The target is a bifunctional DNA primase/polymerase from Lactococcus, possibly one domain of the full protein. Primases make the short starting strands that DNA copying needs. The binder is a nanobody, and its residues are counted one by one along the chain rather than by an antibody numbering scheme. Every structure and every outcome described here is computed; none has been measured at the bench.

Target sequence: MTPKEQALNCINRGFSVIAGYPAGKSERAIIKGSSSGSLDEITVSEWFDEIPNRNIMINLRNSGLICFDLDQHQNGQNGRSVFSRLWNEHSEGEILSTYVEKTPTGNGLHVFFKVPKELFSQPIVRELADGVEIKTHFTPIYPSKRTDGDYIPLND

Starting nanobody, the first parent sequence: QVQLQESGGGLVQAGGSLRLSCAASGRTSEITVFAWFRQTPGKEREFVAAIFKATGLTLYADSVKGRLTISRGNAKNTVSLQMNVLKPDDTAVYYCAAIKLFFTYHEYYWGQGTQVTVSS

Predicted starting complex, target first:
């Protein structure tokens, strides 16, 4: 799937899209003044027609999304294990059923949830536990690339 | 398929405290978030607080920040709302909600509510 195709799919789902730069010097950078994102098909198409291999990002807040960022710490802790343990303790054996991506380095994961607008009334704590963080602004998504790896969906 | 039962409401003097509790039954494994909402007569239901079941992430409305605390209860699939320094403006029916979250949608399940009355 091309960055443009994914961007248009996101818009069709009501997710606000931000264009980044191609992998390299400024892997987390976004087009100046675009941090709120766009739902406009013409605007988004022009970004990716201009530079087809731009990284794609989602404005989480304007899309009604939050993202749990599950990272691996060097001390042997990893956010995947912590999150899986918390999930198993409290979910009564239910399998996690939402969109998940592998992050470019290590065994990190991004876990996305659509949340009601009411739940965005407060700033969200950035770190919940060792290796379990929350993103609420924007984050790269598949098929974005970094020099040290790619964003890879683990499900549809 | 999810049933919710609130308890702990009642009459309290301004400046006092109450602890609300909510127990979920049925298909509770589908619950992602527990939340509290409240409603006064003639007004729309308003968000109070939420907690993610698995991670413990909490969210609060600005009007209750620092006074009300949501937490997971001692029993599985229970949630509590500790209400401190109560004001007459906190008088409302308090509803427990369970929310099933997915990537593209969410579903609510509601309790029947418990009355909290704060006298001046």
């Amino acid at each position: 799937m091309t960055p443009k195709e994914q961007a248009l799919n996101c818009i069709n789902r009501g997710f606000s899209v931000i264009a980044g730069y191609p992998a390299g010097k400024s892997e987390r950078a976004i087009i100046k003044g675009s941090s709120s994102g766009s739902l406009d098909e013409i605007t988004v198409s022009e970004w990716f027609d201009e530079i087809p291999n731009r990284n794609i990002m989602i404005n989480l807040r304007n899309s009604g999304l939050i993202c749990f960022d599950l990272d691996q710490h060097q001390n042997g802790q990893n956010g995947r294990s912590v999150f899986s343990r918390l999930w198993n303790e409290h979910s009564e054996g239910e399998i996690l059923s939402t969109y998940v991506e592998k992050t470019p380095t290590g065994n990190g994961l991004h876990v996305f949830f659509k949340v009601p607008k009411e739940l965005f009334s407060q700033p969200i704590v950035r770190e919940l536990a060792d290796g379990v963080e929350i993103k609420t602004h924007f984050t790269p998504i598949y098929p974005s690339k970094r020099t040290d790896g790619d964003y890879i969906p683990l499900n549809d | 398929q999810v049933q919710l039962q609130e308890s702990g409401g009642g009459l309290v003097q301004a400046g006092g405290s109450l602890r609300l509790s909510c127990a979920a039954s049925g298909r509770t494994s589908e619950i992602t978030v527990f939340a509290w909402f409240r409603q006064t007569p003639g007004k729309e239901r308003e968000f109070v607080a939420a907690i993610f079941k698995a991670t413990g992430l909490t969210l609060y409305a600005d009007s209750v920040k620092g006074r009300l605390t949501i937490s997971r209860g001692n029993a599985k699939n229970t949630v509590s709302l500790q209400m401190n320094v109560l004001k007459p403006d906190d008088t409302a029916v308090y509803y427990c909600a369970a929310i099933k979250l997915f990537f593209t949608y969410h579903e609510y399940y509601w309790g029947q509510g418990t009355q909290v009355t704060v006298s001046s």

The site on the target is largely greasy. Strands supply Leu65, Ile66, Phe68, Phe112, Phe113 and Ile134, and helices add Phe83, Leu86, Trp87 and Leu119. Around this lie polar and charged groups: the acids Glu92, Glu94 and Glu118, with His90, Lys114 and Gln122. Loop residues such as Thr98, Tyr99, Val115 and Pro116 complete the surface.

In the starting model, the binder's CDR3 lies over one side of this site. Its Leu101 rests against the target's Phe113 and Val115, and its Phe103 sits among Phe15, Leu65, Tyr99 and Phe112. CDR2 covers another part, with the binder's Phe52 on the target's Ile66 and Phe68, Ala54 on Trp87, and Thr55 on Phe68, Phe83 and Leu128. The binder's Lys53 hydrogen-bonds to the backbone of the target's His90.

The first design carries tyrosine in place of His106, in CDR3. It scores far above the parent sequence. His106 touches only the target's Pro116, while Tyr106 reaches Lys114, Val115 and Pro116. The larger aromatic ring probably covers more of this mixed surface. The binder's Thr28 loses its hydrogen bond to the target's Glu92, a loss the model evidently tolerates. Tyr106 joins the parent sequence.

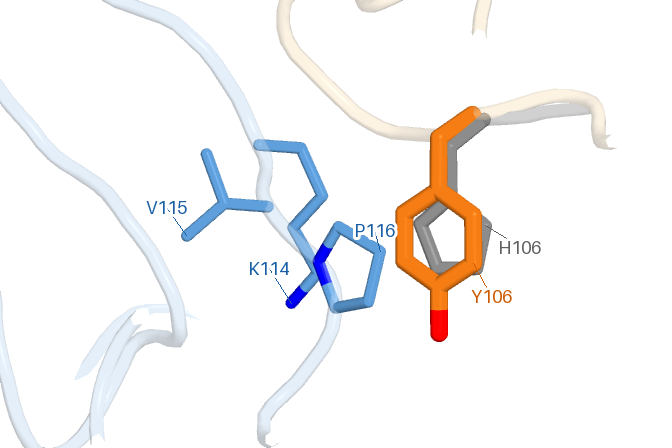
Close-up of tyrosine in place of His106, with the old side chain gray, the new one orange, and the target's Lys114, Val115 and Pro116 blue. Each close-up shows one of several predicted models, with close polar atoms joined by dashes; the description keeps to bonds found in a majority of the models.

The next design has two CDR3 mutations, tyrosine in place of Leu101 and tyrosine in place of Phe103. It scores below the parent sequence, which stays unchanged. The whole pose shifts. Tyr101 leaves the target's Phe113 and Val115 for Ser97, Thr98 and Tyr99, and hydrogen-bonds to the backbone of Asp156. Tyr103 holds no steady contact, whereas Phe103 was surrounded by the target's aromatic residues. The added polar hydroxyls may suit these greasy places poorly, but the pair cannot show which mutation costs more.

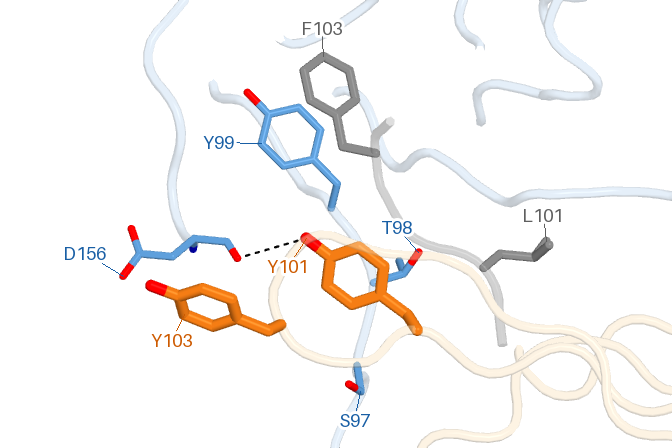
Close-up of tyrosine in place of Leu101 and of Phe103, the old binder laid onto the new pose, with the target's Ser97, Thr98, Tyr99 and Asp156.

Valine in place of Leu101 is tried alone. This design lands far below the parent sequence, and Leu101 is kept. Leucine lies on the target's Phe113 and Val115; for valine the model offers no placement reliable enough to read contacts from. Valine is just as greasy but smaller, so it may fill the space less well.

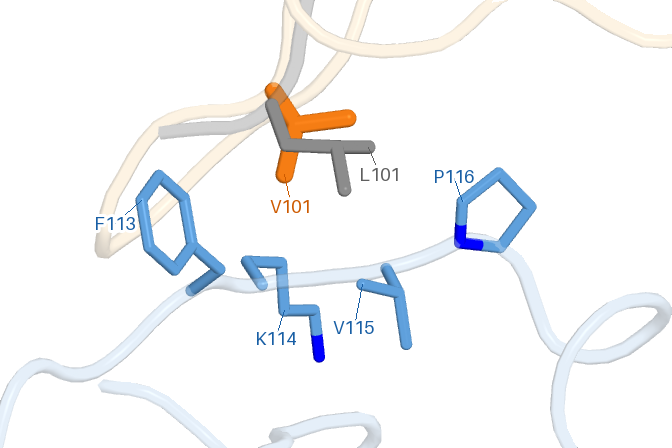
Close-up of valine in place of Leu101, with the target's Phe113, Lys114, Val115 and Pro116.

Another single mutation at this position puts glutamic acid in place of Leu101. It too scores far below the parent sequence and is dropped. Glu101 has only a marginal contact with the target's Thr98, and the pose moves. The binder's Lys53 gains a salt bridge with the target's Glu94, but Thr32 loses Phe113 and Arg72 loses His90. A charged side chain is likely a poor substitute for leucine against Phe113 and Val115.

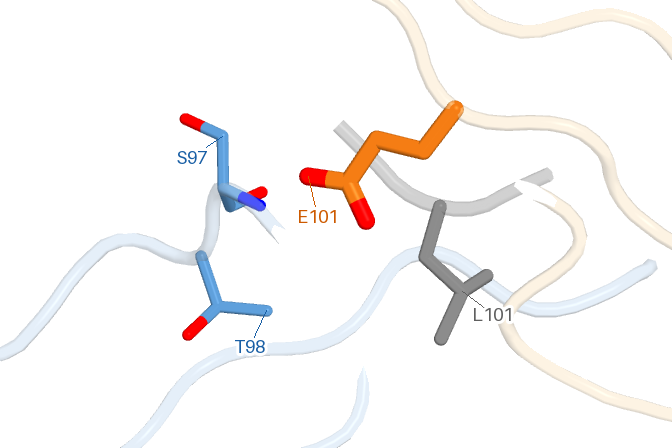
Close-up of glutamic acid in place of Leu101, the old binder laid onto the new pose, with the target's Ser97 and Thr98.

Two mutations come together next: isoleucine in place of Val33, in CDR1, and isoleucine in place of Leu101. The design scores far below the parent sequence, which carries on as before. Val33 has only a slight contact with the target's Leu119, while Leu101 has its firm place on Phe113 and Val115. Neither isoleucine is positioned with confidence, so the contacts give no explanation, and the pair leaves the blame open.

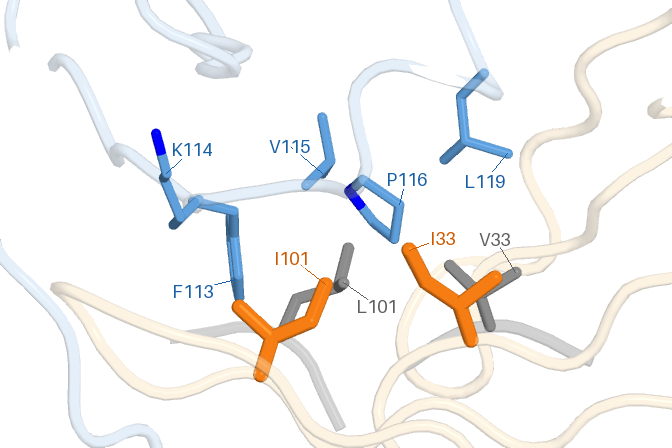
Close-up of isoleucine in place of Leu101 and of Val33, with the target's Phe113, Lys114, Val115, Pro116 and Leu119.

Isoleucine in place of Val33 returns, now with isoleucine in place of Tyr105 in CDR3. Again the design falls far below the parent sequence, and neither mutation is kept. Ile33 does settle against the target's Leu119, and residue 105 touches Lys114 only lightly before and after. Elsewhere the binder's Thr32 loses Phe113, Phe52 loses Phe68 and Arg72 loses His90. The extra bulk at position 33 may disturb its neighbors, though the two mutations are not separated.

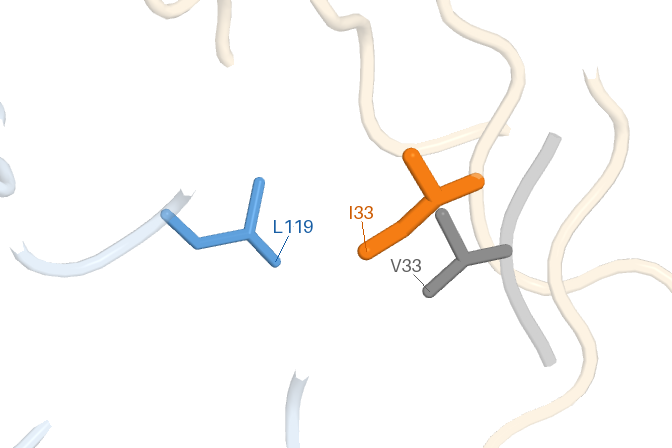
Close-up of isoleucine in place of Val33, with the target's Leu119.

Isoleucine in place of Leu101 is now made by itself. It scores far below the parent sequence, so this mutation is enough to cause a large drop without any change at Val33. Leucine stays. Isoleucine matches leucine in size and greasiness but branches in a different place, which suggests that shape matters here. The new side chain has no dependable position, so this remains a guess.

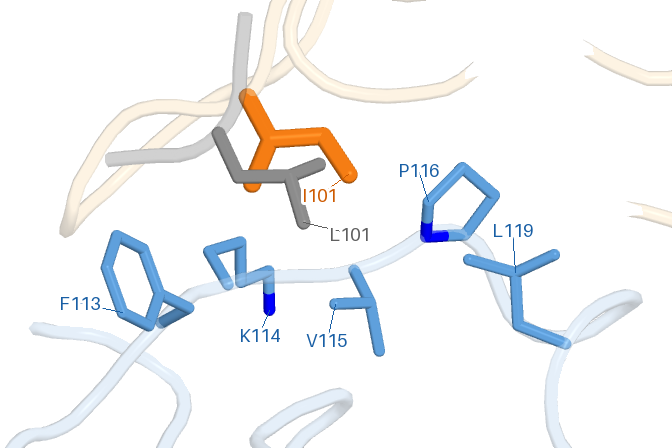
Close-up of isoleucine in place of Leu101, with the target's Phe113, Lys114, Val115, Pro116 and Leu119.

In CDR2, leucine takes the place of Phe52. The design scores below the parent sequence, and Phe52 remains. The phenylalanine lies on the target's Ile66 and Phe68; Leu52 keeps only a light touch on Phe68. The binder's Ser29 gains a hydrogen bond to Glu94, while Thr32, Thr55 and Arg72 each lose a contact. Leucine, smaller and without a ring, probably covers less of this greasy patch.

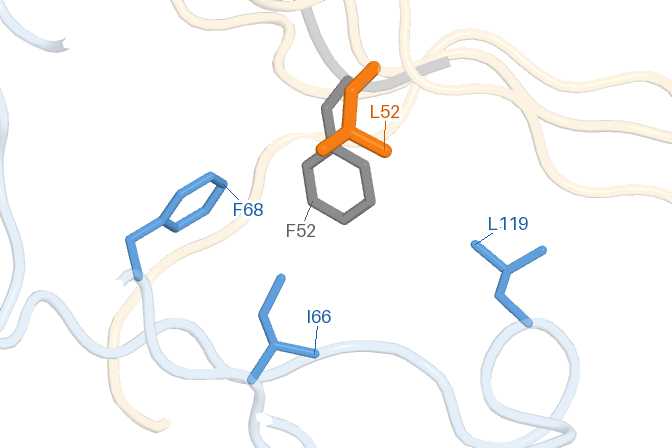
Close-up of leucine in place of Phe52, with the target's Ile66, Phe68 and Leu119.

This design joins valine in place of Ala54, in CDR2, to glycine in place of Phe102, in CDR3. It scores above the parent sequence, and both mutations are carried forward. Ala54 touches the target's Trp87; Val54 adds Leu86 and His90, as a larger greasy side chain plausibly would. Gly102 gives up the phenylalanine's contact with Ser97 but keeps the backbone-to-backbone hydrogen bond with Lys114. The binder's Thr28 and Ser29 now hydrogen-bond to Glu92 and Glu94, and Lys53 forms a salt bridge with Glu92. How the gain divides between the two mutations is unknown.

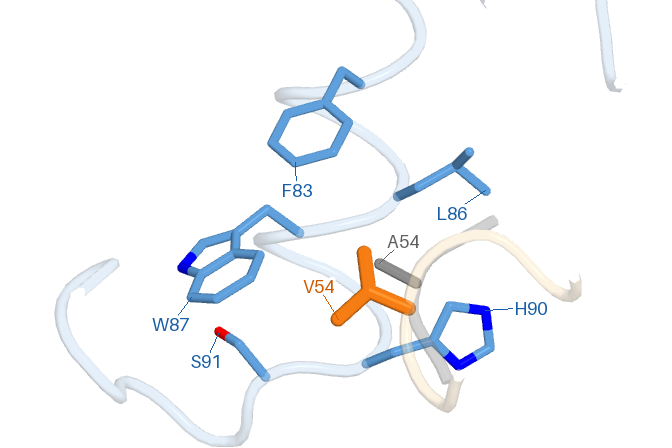
Close-up of valine in place of Ala54, with the target's Phe83, Leu86, Trp87, His90 and Ser91.

Three mutations follow on this new parent: leucine in place of Phe52, phenylalanine in place of Leu57, and tyrosine in place of Thr104. Together they score below the parent sequence, and none is kept. Leu52 holds the target's Phe68 but loses Ile66. Phe57 gives up Phe68, gains Arg126, and keeps Leu128 and Ile134. Tyr104 adds a hydrogen bond to Arg13. The smaller side chain at 52 may again be a cost, as it appeared to be when tested alone, but the other two shares cannot be read.

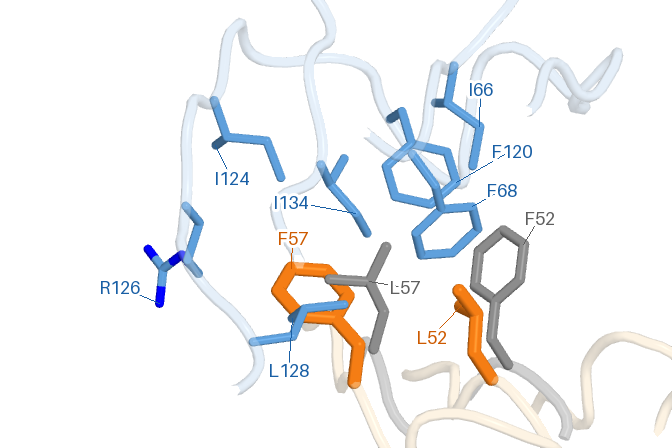
Close-up of phenylalanine in place of Leu57 and leucine in place of Phe52, with the target's Ile66, Phe68, Phe120, Ile124, Arg126, Leu128 and Ile134.

Asparagine in place of Val33 is paired with leucine in place of Gly102. The design scores below the parent sequence, which is retained. Asn33 loses even the slight contact with the target's Leu119. Leu102 keeps the backbone pairing with Lys114, but its side chain adds no contact of its own. The binder's Thr32 and Leu57 also lose contacts, with Phe113 and Phe68. Polar asparagine may be unwelcome near Leu119, yet the pair does not isolate it.

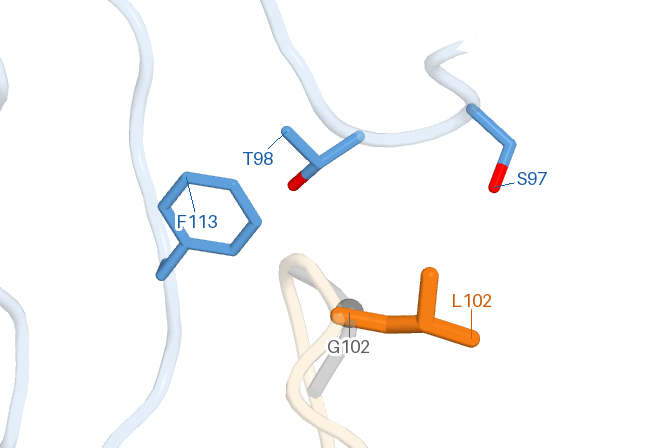
Close-up of leucine in place of Gly102, with the target's Ser97, Thr98 and Phe113.

Two CDR2 mutations arrive together, valine in place of Phe52 and aspartic acid in place of Thr55. The result is far below the parent sequence, and both are left behind. Phe52 covers the target's Ile66 and Phe68, and Thr55 sits on Phe68 and Phe83. Neither replacement has a trustworthy position. A charged aspartic acid facing two phenylalanines is an unpromising match, and valine is much smaller than the ring it replaces; either or both could matter.

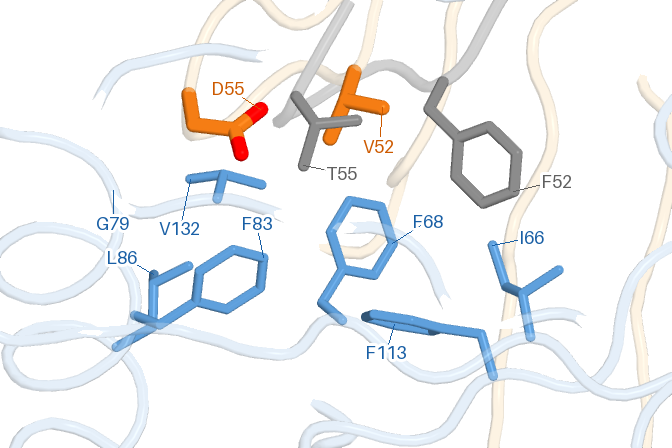
Close-up of aspartic acid in place of Thr55 and valine in place of Phe52, with the target's Ile66, Phe68, Gly79, Phe83, Leu86, Phe113 and Val132.

Serine in place of Val33 is combined with glutamic acid in place of Tyr106. This design scores far below the parent sequence, and Tyr106 stays. Glu106 still meets the target's Lys114 and Pro116 but loses Val115, and it lies close to Glu118, another negative charge. That repulsion is a likely cost. Ser33 has no steady contact, and the binder's Leu101 loses Phe113, so the drop may have more than one source.

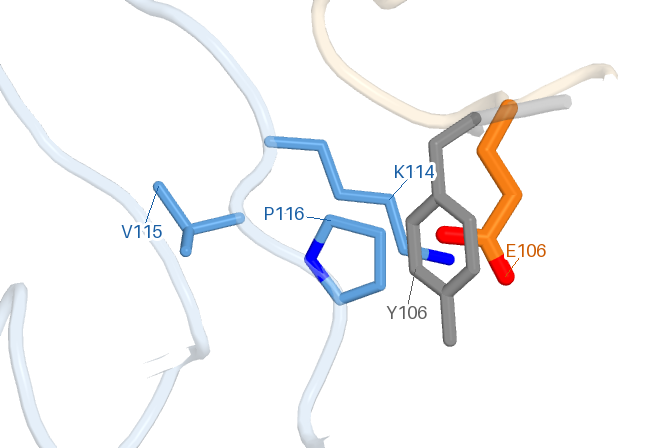
Close-up of glutamic acid in place of Tyr106, with the target's Lys114, Val115 and Pro116.

A triple mutation comes next: glycine in place of Ser29 and asparagine in place of Thr32, both in CDR1, with valine in place of Thr55 in CDR2. It scores above the parent sequence, and all three join it. Val55 keeps the target's Phe68 and Phe83 and adds Leu128, which fits a greasier side chain on a greasy surface. Gly29 trades the serine's hydrogen bond to Glu94 for one from its own backbone to Glu92. Asn32 has only light contacts with Trp87 and Phe113. No single mutation can claim the gain.

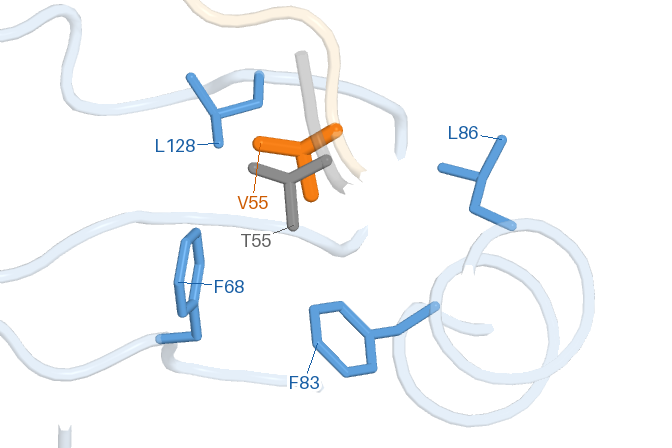
Close-up of valine in place of Thr55, with the target's Phe68, Phe83, Leu86 and Leu128.

Tryptophan now stands in place of Phe52, alone. The design scores level with the parent sequence, and Phe52 is kept. Trp52 reaches the target's Ile66, Phe68, Phe113 and Val115, where Phe52 has Ile66 and Leu119. Against that, Leu119 is given up and the binder's Asp62 loses its hydrogen bond to Gln122. The gains and losses may simply cancel; either way, a large aromatic ring is tolerated here.

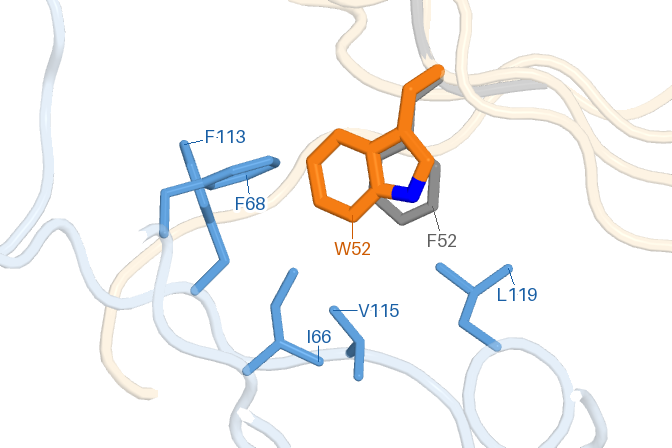
Close-up of tryptophan in place of Phe52, with the target's Ile66, Phe68, Phe113, Val115 and Leu119.

Three mutations are made at once: asparagine in place of Lys53, glutamic acid in place of Phe103, and tryptophan in place of Tyr108. The design drops far below the parent sequence, and none is adopted. The pose shifts. Asn53 loses the lysine's salt bridge with the target's Glu92 and its firm hold on His90. Glu103 leaves Phe15, Tyr99 and Phe112, along with the backbone hydrogen bond to Thr98. Trp108 stays on Pro116 but loses the hydrogen bond to Glu118. A charge replacing an aromatic ring among aromatic residues is probably costly, though the three effects are not separated.

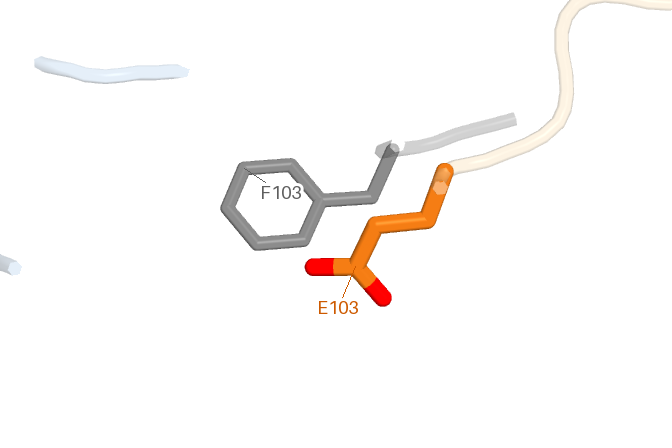
Close-up of glutamic acid in place of Phe103, the old binder laid onto the new pose, with no target residue close enough to be drawn.

The next design has serine in place of Gly29, alanine in place of Val54 and threonine in place of Val55, which restores the starting residue at all three positions. It scores below the parent sequence, so glycine and both valines remain. Ala54 keeps only a faint contact with the target's Leu86 and loses Trp87. Thr55 holds Phe68 and Leu128 but loses Phe83. The binder's Lys53 also loses its salt bridge with Glu92. Less greasy surface at 54 and 55 is a reasonable explanation, with the share of each mutation unresolved.

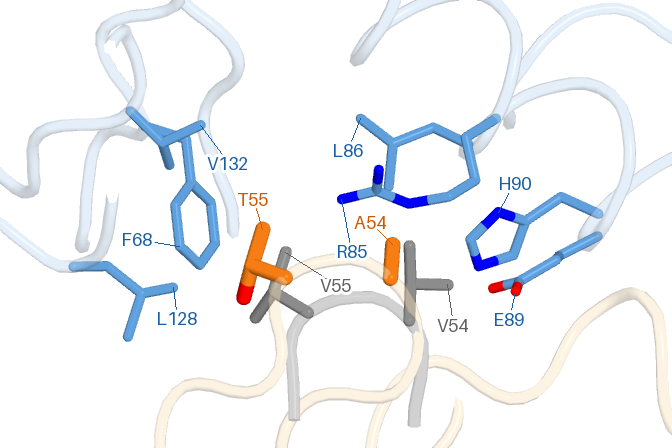
Close-up of threonine in place of Val55 and alanine in place of Val54, with the target's Phe68, Arg85, Leu86, Glu89, His90, Leu128 and Val132.

That closes the series. The best design is the parent sequence that came out of the triple mutation at 29, 32 and 55. It differs from the start by Gly29, Asn32, Val54, Val55, Gly102 and Tyr106, and it scores far above it. Its interface is modelled with confidence, though whether it binds in reality is unknown.

Final nanobody: QVQLQESGGGLVQAGGSLRLSCAASGRTGEINVFAWFRQTPGKEREFVAAIFKVVGLTLYADSVKGRLTISRGNAKNTVSLQMNVLKPDDTAVYYCAAIKLGFTYYEYYWGQGTQVTVSS

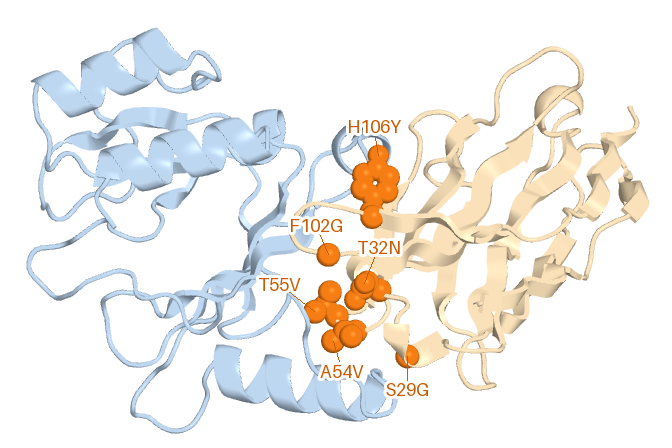
The whole final complex, target pale blue and binder pale orange, with the side chains that differ from the start shown as orange spheres.

What the predictions favor is a binder that matches the greasy center of this site and respects the charges around it. In CDR3, position 101 is the clearest case: leucine sits on the target's Phe113 and Val115, and valine, isoleucine and glutamic acid each score far below it when tried alone. Position 106 favors tyrosine over histidine, and glutamic acid there looks risky beside Glu118, although it was tested only with a second mutation. Phenylalanine at 103 suits the aromatic surroundings of Phe15, Tyr99 and Phe112; tyrosine and glutamic acid both appear in designs that fall, but never alone. Glycine at 102 is compatible with the backbone pairing to Lys114.

In CDR2, position 52 calls for a large aromatic side chain: tryptophan equals phenylalanine, while leucine alone scores below it. Valines at 54 and 55 appear to suit Leu86, Trp87, Phe68 and Phe83, supported by two designs that rise and one that falls when both are reversed, always in company with other mutations. Lysine at 53 is worth keeping for His90 and the acidic Glu92, though its loss was never tested by itself. Val33 is best left alone for now, since every design that changes it falls, again never with that mutation isolated.

The main things to avoid are acidic side chains facing the greasy patch or the target's own glutamic acids, and smaller or differently branched substitutes where leucine 101 or the ring at 52 already fits.